# Reshaping a nanobody against a DUF6503 family protein

The surface covered by this nanobody was mostly a stretch of β-strands, mixing aromatic, aliphatic and polar side chains, with loops alongside. It belonged to a DUF6503 family protein from Flavobacteriaceae. All structures and binding effects described here were computed, not measured.

Target sequence: MKKSILLLFILFTTNYSFSQEITGQELLEKAIQYHDPNGNWETFNSTFFVTMKTPNKPDRYSTIKIDLPNQYFQVQATQDKKITNYILDKGKCEILFNGKTPTEKEQKENSLNCDRANLYKNYYV

Starting nanobody: QVQLQESGGGLVQAGGSLRLSCATSTHIFHIAAMAWFRQAPGKEREFVAVLRKSGDSTDYANSVKNRFTISRDNAKNTVYLQMNSLKPEDTAVYYCAAIVWIVPRLRESSFDNWGQGTQVTVSS

Co-folded model of the target and the binder:
Amino acid sequence: MKKSILLLFILFTTNYSFSQEITGQELLEKAIQYHDPNGNWETFNSTFFVTMKTPNKPDRYSTIKIDLPNQYFQVQATQDKKITNYILDKGKCEILFNGKTPTEKEQKENSLNCDRANLYKNYYV
Amino acid sequence: QVQLQESGGGLVQAGGSLRLSCATSTHIFHIAAMAWFRQAPGKEREFVAVLRKSGDSTDYANSVKNRFTISRDNAKNTVYLQMNSLKPEDTAVYYCAAIVWIVPRLRESSFDNWGQGTQVTVSS
Repeated sequence: MKKSILLLFILFTTNYSFSQEITGQELLEKAIQYHDPNGNWETFNSTFFVTMKTPNKPDRYSTIKIDLPNQYFQVQATQDKKITNYILDKGKCEILFNGKTPTEKEQKENSLNCDRANLYKNYYV
Repeated sequence: QVQLQESGGGLVQAGGSLRLSCATSTHIFHIAAMAWFRQAPGKEREFVAVLRKSGDSTDYANSVKNRFTISRDNAKNTVYLQMNSLKPEDTAVYYCAAIVWIVPRLRESSFDNWGQGTQVTVSS
């Protein structure tokens, strides 16, 4: 059980694609400290930009808004000429693909669903 | 907040050309659209050109079509306005503007990030 938790932290750090040698525990501790340096996470309201570089894949450019007082979360991600928005607004989920409601085909081909929206929220929040 | 810095303004004779630059503080693919607006003395600010990330689409005010071209350089995080066949009525302060989030319908009020402007003066 403890070995499985350690493996998850190691896999988590490789998903960030950082060039620095940081353990999964240290990365998690830095993320927590960044989000809640003074224990005031409940009032967090910010927009920030993330670029994810993965070998042999197009770069992913994400804009993330977290507004906890208003129960609002949004990720706008651009990768390979596709623009996806995952929006959670007071428990209501909305997904946009290239600025429009995705078709059923687009939803399937790009895994555009509210479970994914919540996974992104849990990842950043 | 995206920071925008215009450059390339100046004085040019009618019929001449000028290229404006707008550098952004983040990668251009974080930004949903970038546009140029201009304001002549005593007039309301008006739309000039827009570049949308979705579809790499561009659009222009009728008064500048076929004379002005909006383009981008992703490596430099910069949007350009190439202005050809300049006329005295093109004299204005030119503003770069951006909107981070995709919206269904772009209007001037949609742009929430603005540069400080660069003066373009076209002499007779």

Numbering runs sequentially along each chain, not by an antibody scheme. Each round changed the nanobody's running best, initially the starting design, and was compared with it.

## Round 1

Histidine 30, in CDR1, was changed to aspartate. It had lain against target Phe49, Tyr61 and Ser62, hydrogen-bonding to the backbone of Val50 and Ser62. The modelled interface deteriorated sharply, and the nanobody could not be placed reliably. A short, charged side chain probably suited these aromatic surroundings poorly.

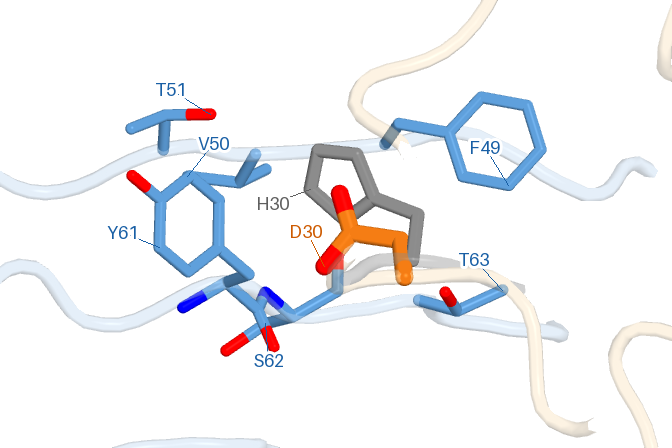
Histidine 30 to aspartate, overlaid on the earlier pose near target Phe49 and Tyr61, with the old side chain gray, the new orange and target residues blue. In every panel, a dashed line is a polar contact in that particular model; the description keeps to bonds found in a majority of the models.

## Round 2

In CDR3, tryptophan 101 went to phenylalanine and proline 104 to lysine. The tryptophan had touched target Thr63, Ile64, Lys65, Gln74 and Gln76; the proline had no lasting contact. The modelled interface improved, and both changes were kept. Phe101 exchanged target Ile64 for Thr47, while Lys104 formed a salt bridge with target Glu94. Either change could have been responsible.

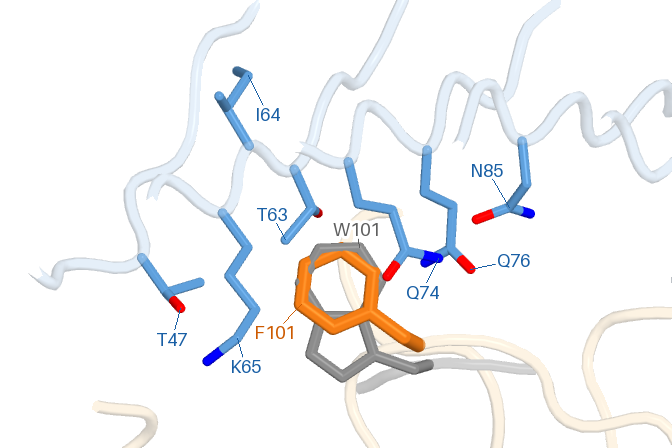
Tryptophan 101 to phenylalanine, near target Thr47, Thr63 and Lys65.

## Round 3

Lysine 53, in CDR2, became tryptophan. It had contacted target Thr78 and Ile83, hydrogen-bonding to the threonine. The modelled interaction grew stronger, giving a new running best. Trp53 touched only target Thr78, but nanobody His27 gained a hydrogen bond to target Tyr61, and nanobody Ile102 reached target Asn98. The benefit may have been partly indirect.

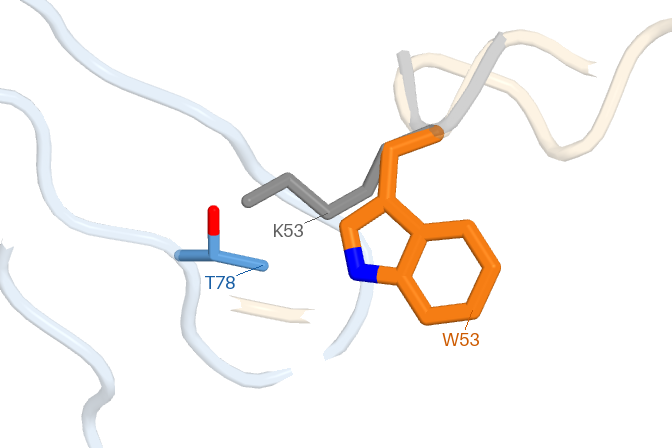
Lysine 53 to tryptophan beside target Thr78, with the old binder overlaid on the new pose.

## Round 4

Isoleucine 102, in CDR3, was changed to tyrosine. It had nestled against target Ile83, Asn98 and Gly99, its backbone hydrogen-bonded to Gln76. The modelled interaction weakened. Tyr102 kept that bond but lost target Ile83 and Asn98, suggesting that the ring fitted less well than a branched aliphatic chain.

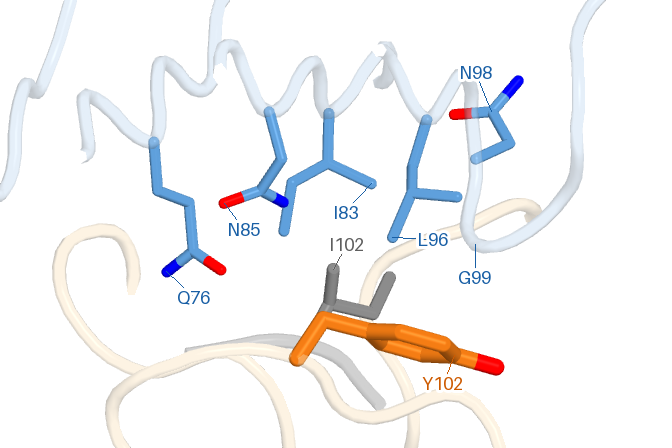
Isoleucine 102 to tyrosine, near target Gln76, Ile83 and Gly99.

## Round 5

Next came histidine 30 to serine, replacing a ring that touched target Phe49, Tyr61 and Ser62 and hydrogen-bonded to Val50 and Thr51. The modelled interface deteriorated. Ser30 retained only target Phe49 and a backbone bond to Thr63, and was probably too small to span the site.

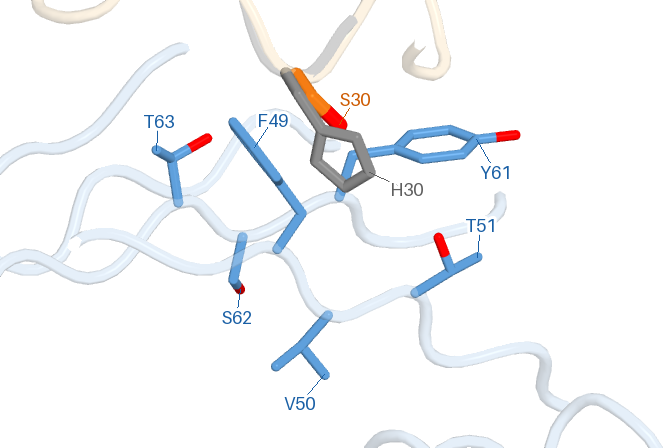
Histidine 30 to serine, near target Phe49, Tyr61 and Thr63.

## Round 6

Threonine 26, which rested on target Phe49, became histidine, and valine 103, which grazed target Gly99, became glycine. The modelled interaction got weaker. Both contacts persisted, while target Asn98 passed from nanobody Ile102 to Trp53. These small shifts offered no clear explanation.

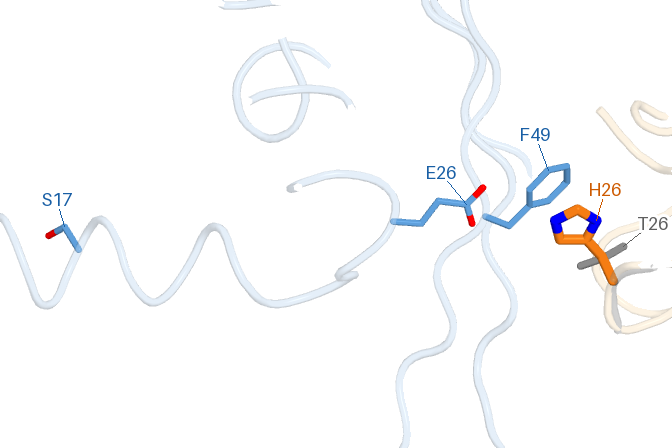
Threonine 26 to histidine, near target Phe49.

## Round 7

This round paired serine 54 to glycine with phenylalanine 101 to tyrosine. The serine had hydrogen-bonded to target Asn98; the ring had covered Thr47, Thr63, Lys65, Gln74 and Gln76. A large deterioration of the modelled interface followed. Gly54 made no stable contact, and Tyr101 gained a hydrogen bond to target Thr47 but left Gln76. Nanobody His30 also lost its bond to target Thr51. The losses apparently outweighed the new bond, though neither change was isolated.

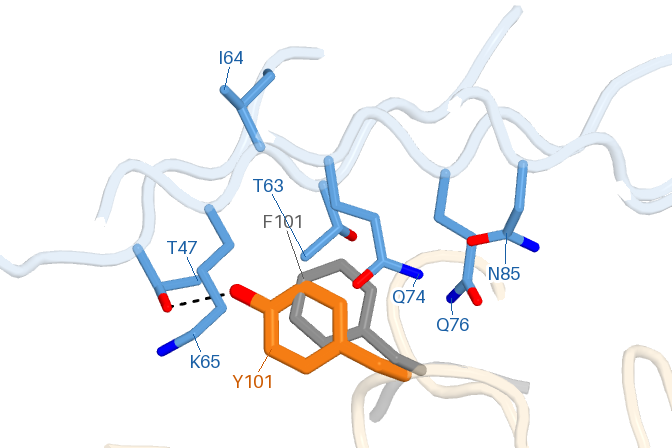
Phenylalanine 101 to tyrosine, near target Thr47 and Gln76.

## Round 8

Phenylalanine 101 went to threonine and isoleucine 102 to glycine. Between them they had covered the target's Thr63 patch and Ile83. The modelled interaction became far weaker, with no dependable binding position. Shrinking both neighbours probably removed too much of CDR3's nonpolar surface.

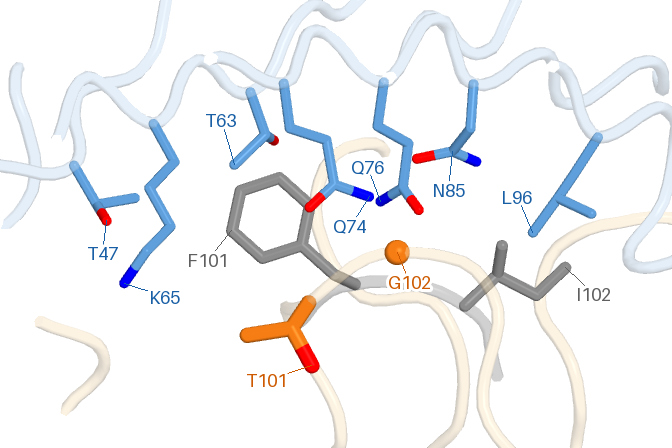
Phenylalanine 101 to threonine and isoleucine 102 to glycine, overlaid on the earlier pose near target Thr63 and Gln76.

## Round 9

Histidine 30, beside target Phe49 and Tyr61, became valine, while isoleucine 102, beside target Ile83, became proline. The modelled interface deteriorated severely, leaving the placement uncertain. Valine lacks the ring's reach, and proline cannot donate a backbone hydrogen bond, so either may have hurt.

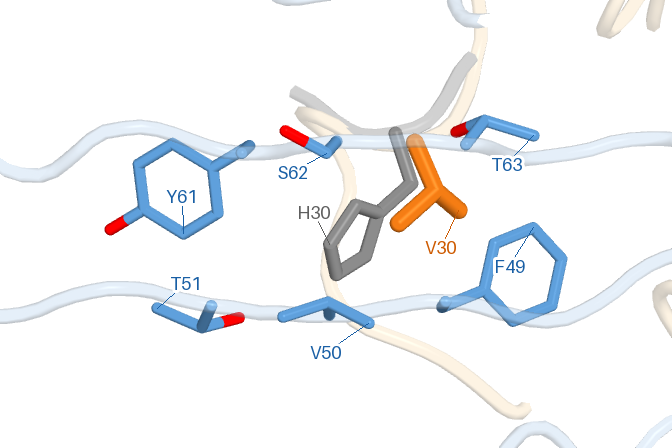
Histidine 30 to valine, overlaid on the earlier pose near target Phe49 and Tyr61.

## Round 10

Phenylalanine 29 was changed to aspartate and phenylalanine 101 to glycine. The former had touched target Tyr61 and Thr78, the latter the patch around Thr63. The modelled interaction weakened greatly, and no trustworthy arrangement emerged. Stripping rings from both CDR1 and CDR3 plausibly cost too much packing.

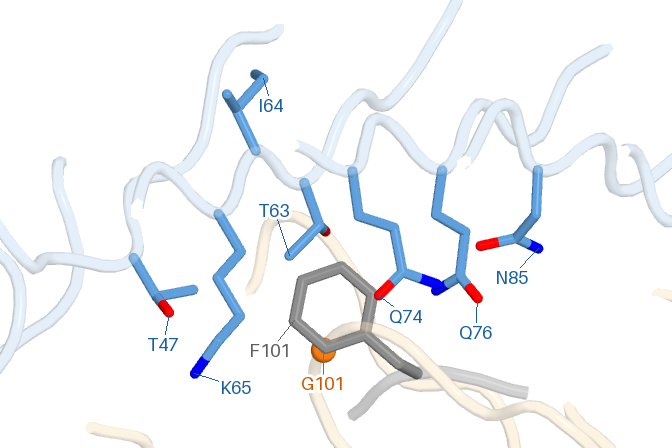
Phenylalanine 101 to glycine, overlaid on the earlier pose near target Thr63 and Lys65.

## Round 11

Threonine 26 became isoleucine and histidine 30 became arginine. Both had touched target Phe49, and the histidine also Tyr61 and Ser62. The modelled interface deteriorated. Ile26 stayed on target Phe49; Arg30 kept much of the hydrogen bonding but no longer lay against target Ser62. A flexible chain may have replaced the ring imperfectly, although Ile26 could also have contributed.

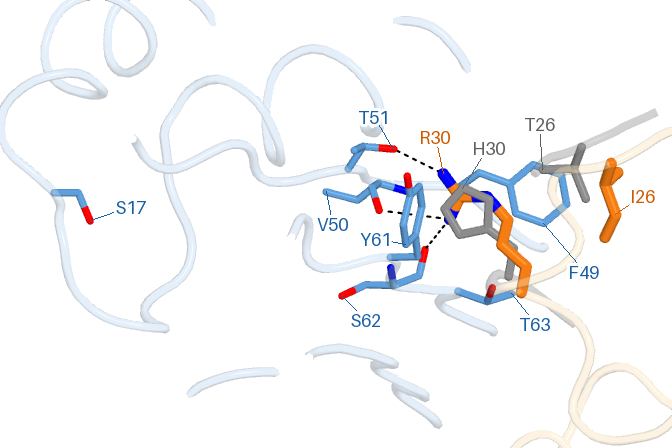
Histidine 30 to arginine and threonine 26 to isoleucine, near target Phe49 and Tyr61.

## Round 12

Phenylalanine 101 to threonine was tried alone, removing the ring that stretched across target Thr47, Thr63, Lys65, Gln74 and Gln76. The modelled interaction got weaker. Thr101 hydrogen-bonded to target Gln74 but fell short of Thr47 and Lys65, suggesting that coverage mattered more. The decline was milder than in round 8, implicating the loss of nanobody Ile102 there too.

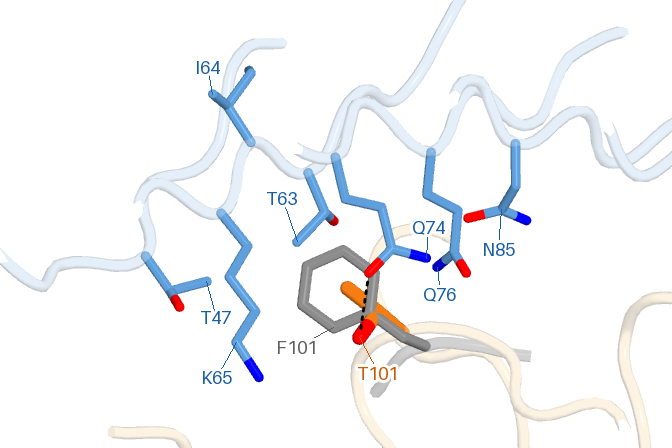
Phenylalanine 101 to threonine, near target Thr47, Lys65 and Gln74.

## Round 13

In CDR1, threonine 26 went to valine and phenylalanine 29 to asparagine. The threonine had touched target Phe49, the phenylalanine Tyr61 and Thr78. The modelled interface improved, and the pair was carried forward. Val26 stayed on target Phe49, while Asn29 kept Tyr61 and a backbone bond to Thr78. Nanobody His30 traded its bond to target Val50 for packing there and gained bonds to Ser62 and Thr63, so the pair may have helped seat it.

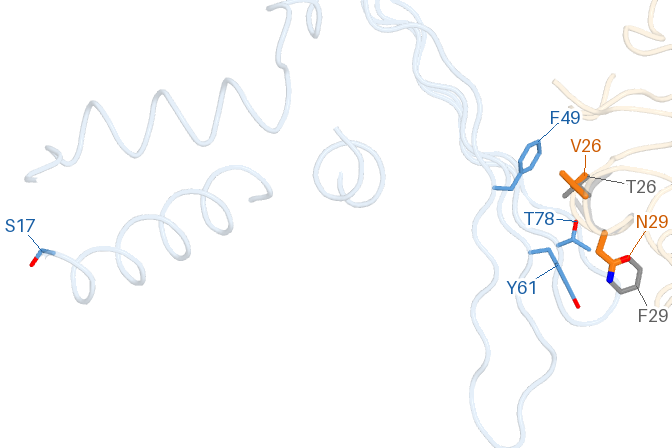
Phenylalanine 29 to asparagine and threonine 26 to valine, near target Phe49, Tyr61 and Thr78.

## Round 14

Valine 103, which had no consistent target contact, was changed to asparagine. The modelled interaction became much weaker, and the nanobody's position grew uncertain. Contacts did not explain this; the valine perhaps supported the shape of CDR3.

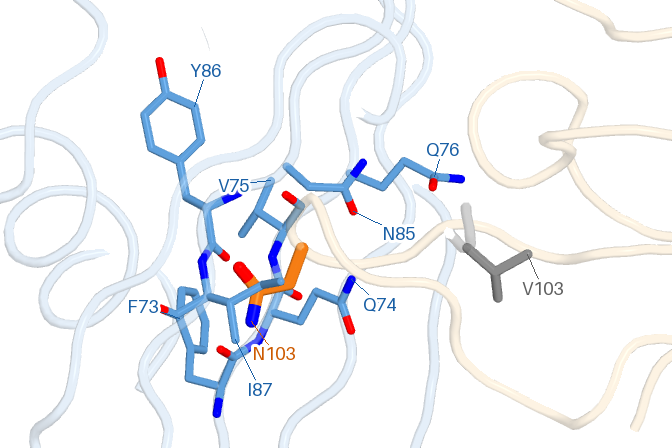
Valine 103 to asparagine, overlaid on the earlier pose near target Gln74 and Asn85.

## Round 15

Isoleucine 102 became leucine. It had touched target Ile83 and Gly99, with its backbone bonded to Gln76. The modelled interface was essentially unchanged, so isoleucine stayed. Leu102 reproduced those contacts, as befitted a similarly sized aliphatic chain.

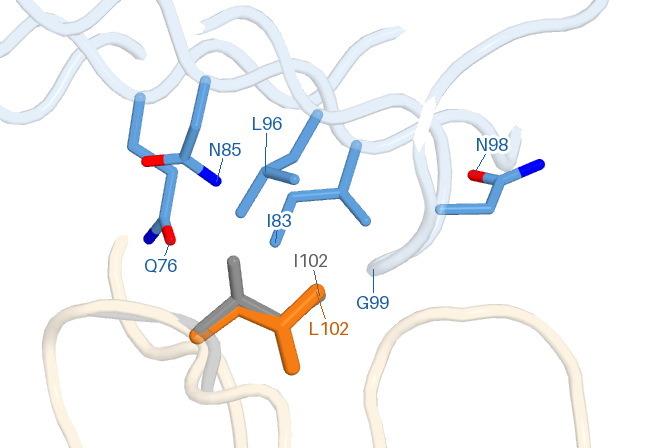
Isoleucine 102 to leucine, near target Gln76, Ile83 and Gly99.

## Round 16

Histidine 30 was changed to phenylalanine. It had lain against target Phe49, Val50, Tyr61 and Ser62, hydrogen-bonding to Thr51, Ser62 and Thr63. The modelled interaction held about level, and histidine was retained. Phe30 preserved the packing without side-chain hydrogen bonds, suggesting that a flat ring was the main requirement.

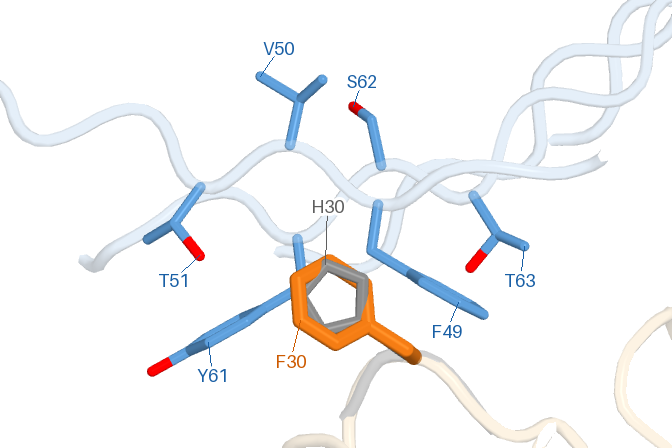
Histidine 30 to phenylalanine, near target Phe49, Val50 and Tyr61.

## Round 17

Serine 54, by then only brushing target Thr78, became aspartate. The modelled interaction strengthened, and the change was kept. Asp54 itself only skimmed target Lys81, but nanobody Asp56 formed a salt bridge with that lysine and Trp53 hydrogen-bonded to its backbone. Extra negative charge may have drawn CDR2 toward it.

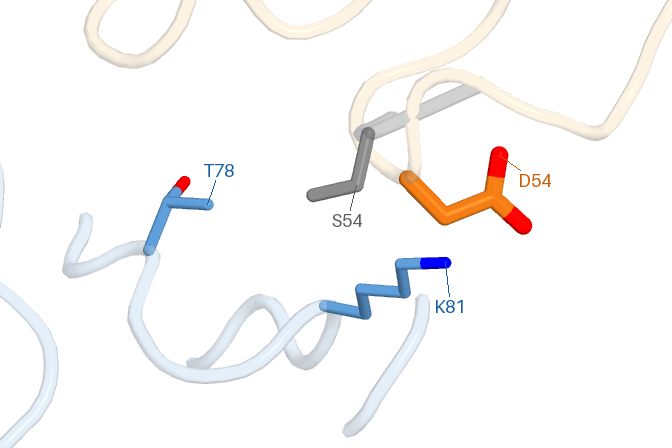
Serine 54 to aspartate, near target Thr78 and Lys81.

## Round 18

Alanine 32, in faint contact with target Gln76 and Ile83, went to valine, and phenylalanine 101, on the target's Thr63 patch, went to histidine. The modelled interface deteriorated markedly. Val32 remained peripheral, while His101 held only target Thr47 and Lys65. The more polar ring may have fitted poorly, but an effect of the valine could not be excluded.

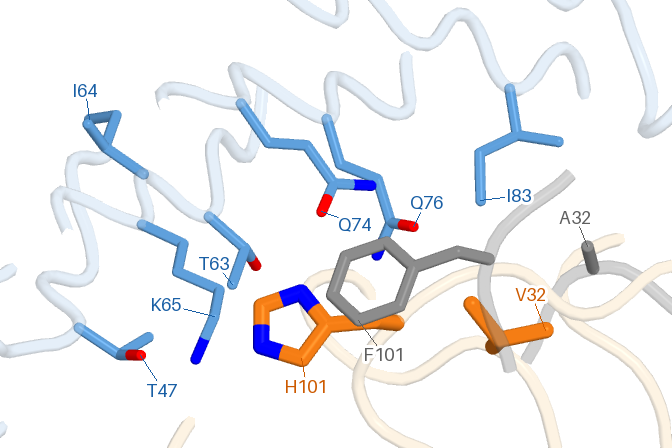
Phenylalanine 101 to histidine and alanine 32 to valine, near target Thr63, Gln76 and Ile83.

## What this target wants from a binder

The best design came from round 17 and carried Val26, Asn29, Trp53, Asp54, Phe101 and Lys104. Its interface was modelled with confidence, and its predicted interaction was far stronger than the starting design's.

Final nanobody: QVQLQESGGGLVQAGGSLRLSCATSVHINHIAAMAWFRQAPGKEREFVAVLRWDGDSTDYANSVKNRFTISRDNAKNTVYLQMNSLKPEDTAVYYCAAIVFIVKRLRESSFDNWGQGTQVTVSS

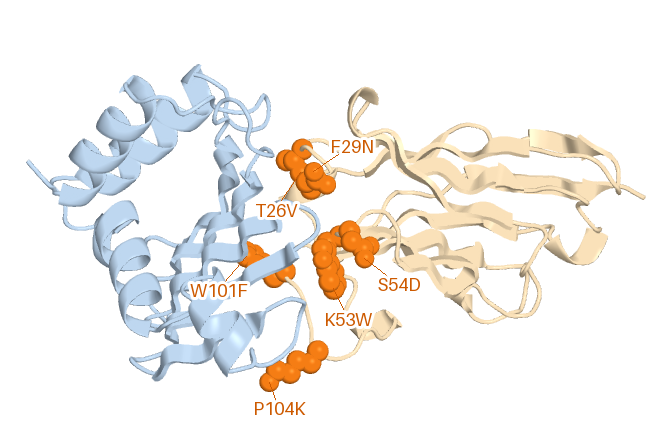
The final complex, with the target pale blue, the nanobody pale orange and changed side chains as orange spheres.

The predictions favored a flat ring, histidine or phenylalanine, at nanobody position 30, against target Phe49 and Tyr61. In CDR3 they favored phenylalanine at 101 across the target's Thr63 patch, isoleucine or leucine at 102 against target Ile83, and valine at 103. In CDR2, Trp53 and the acidic Asp54 and Asp56 suited the loop around target Lys81. Nanobody Lys104, opposite target Glu94, and the Val26 and Asn29 pair were also favored, though none was tested alone.

The predictions argued against small side chains at 30 or 101, tyrosine at 102 and asparagine at 103. At 101, a new hydrogen bond did not appear to make up for lost packing.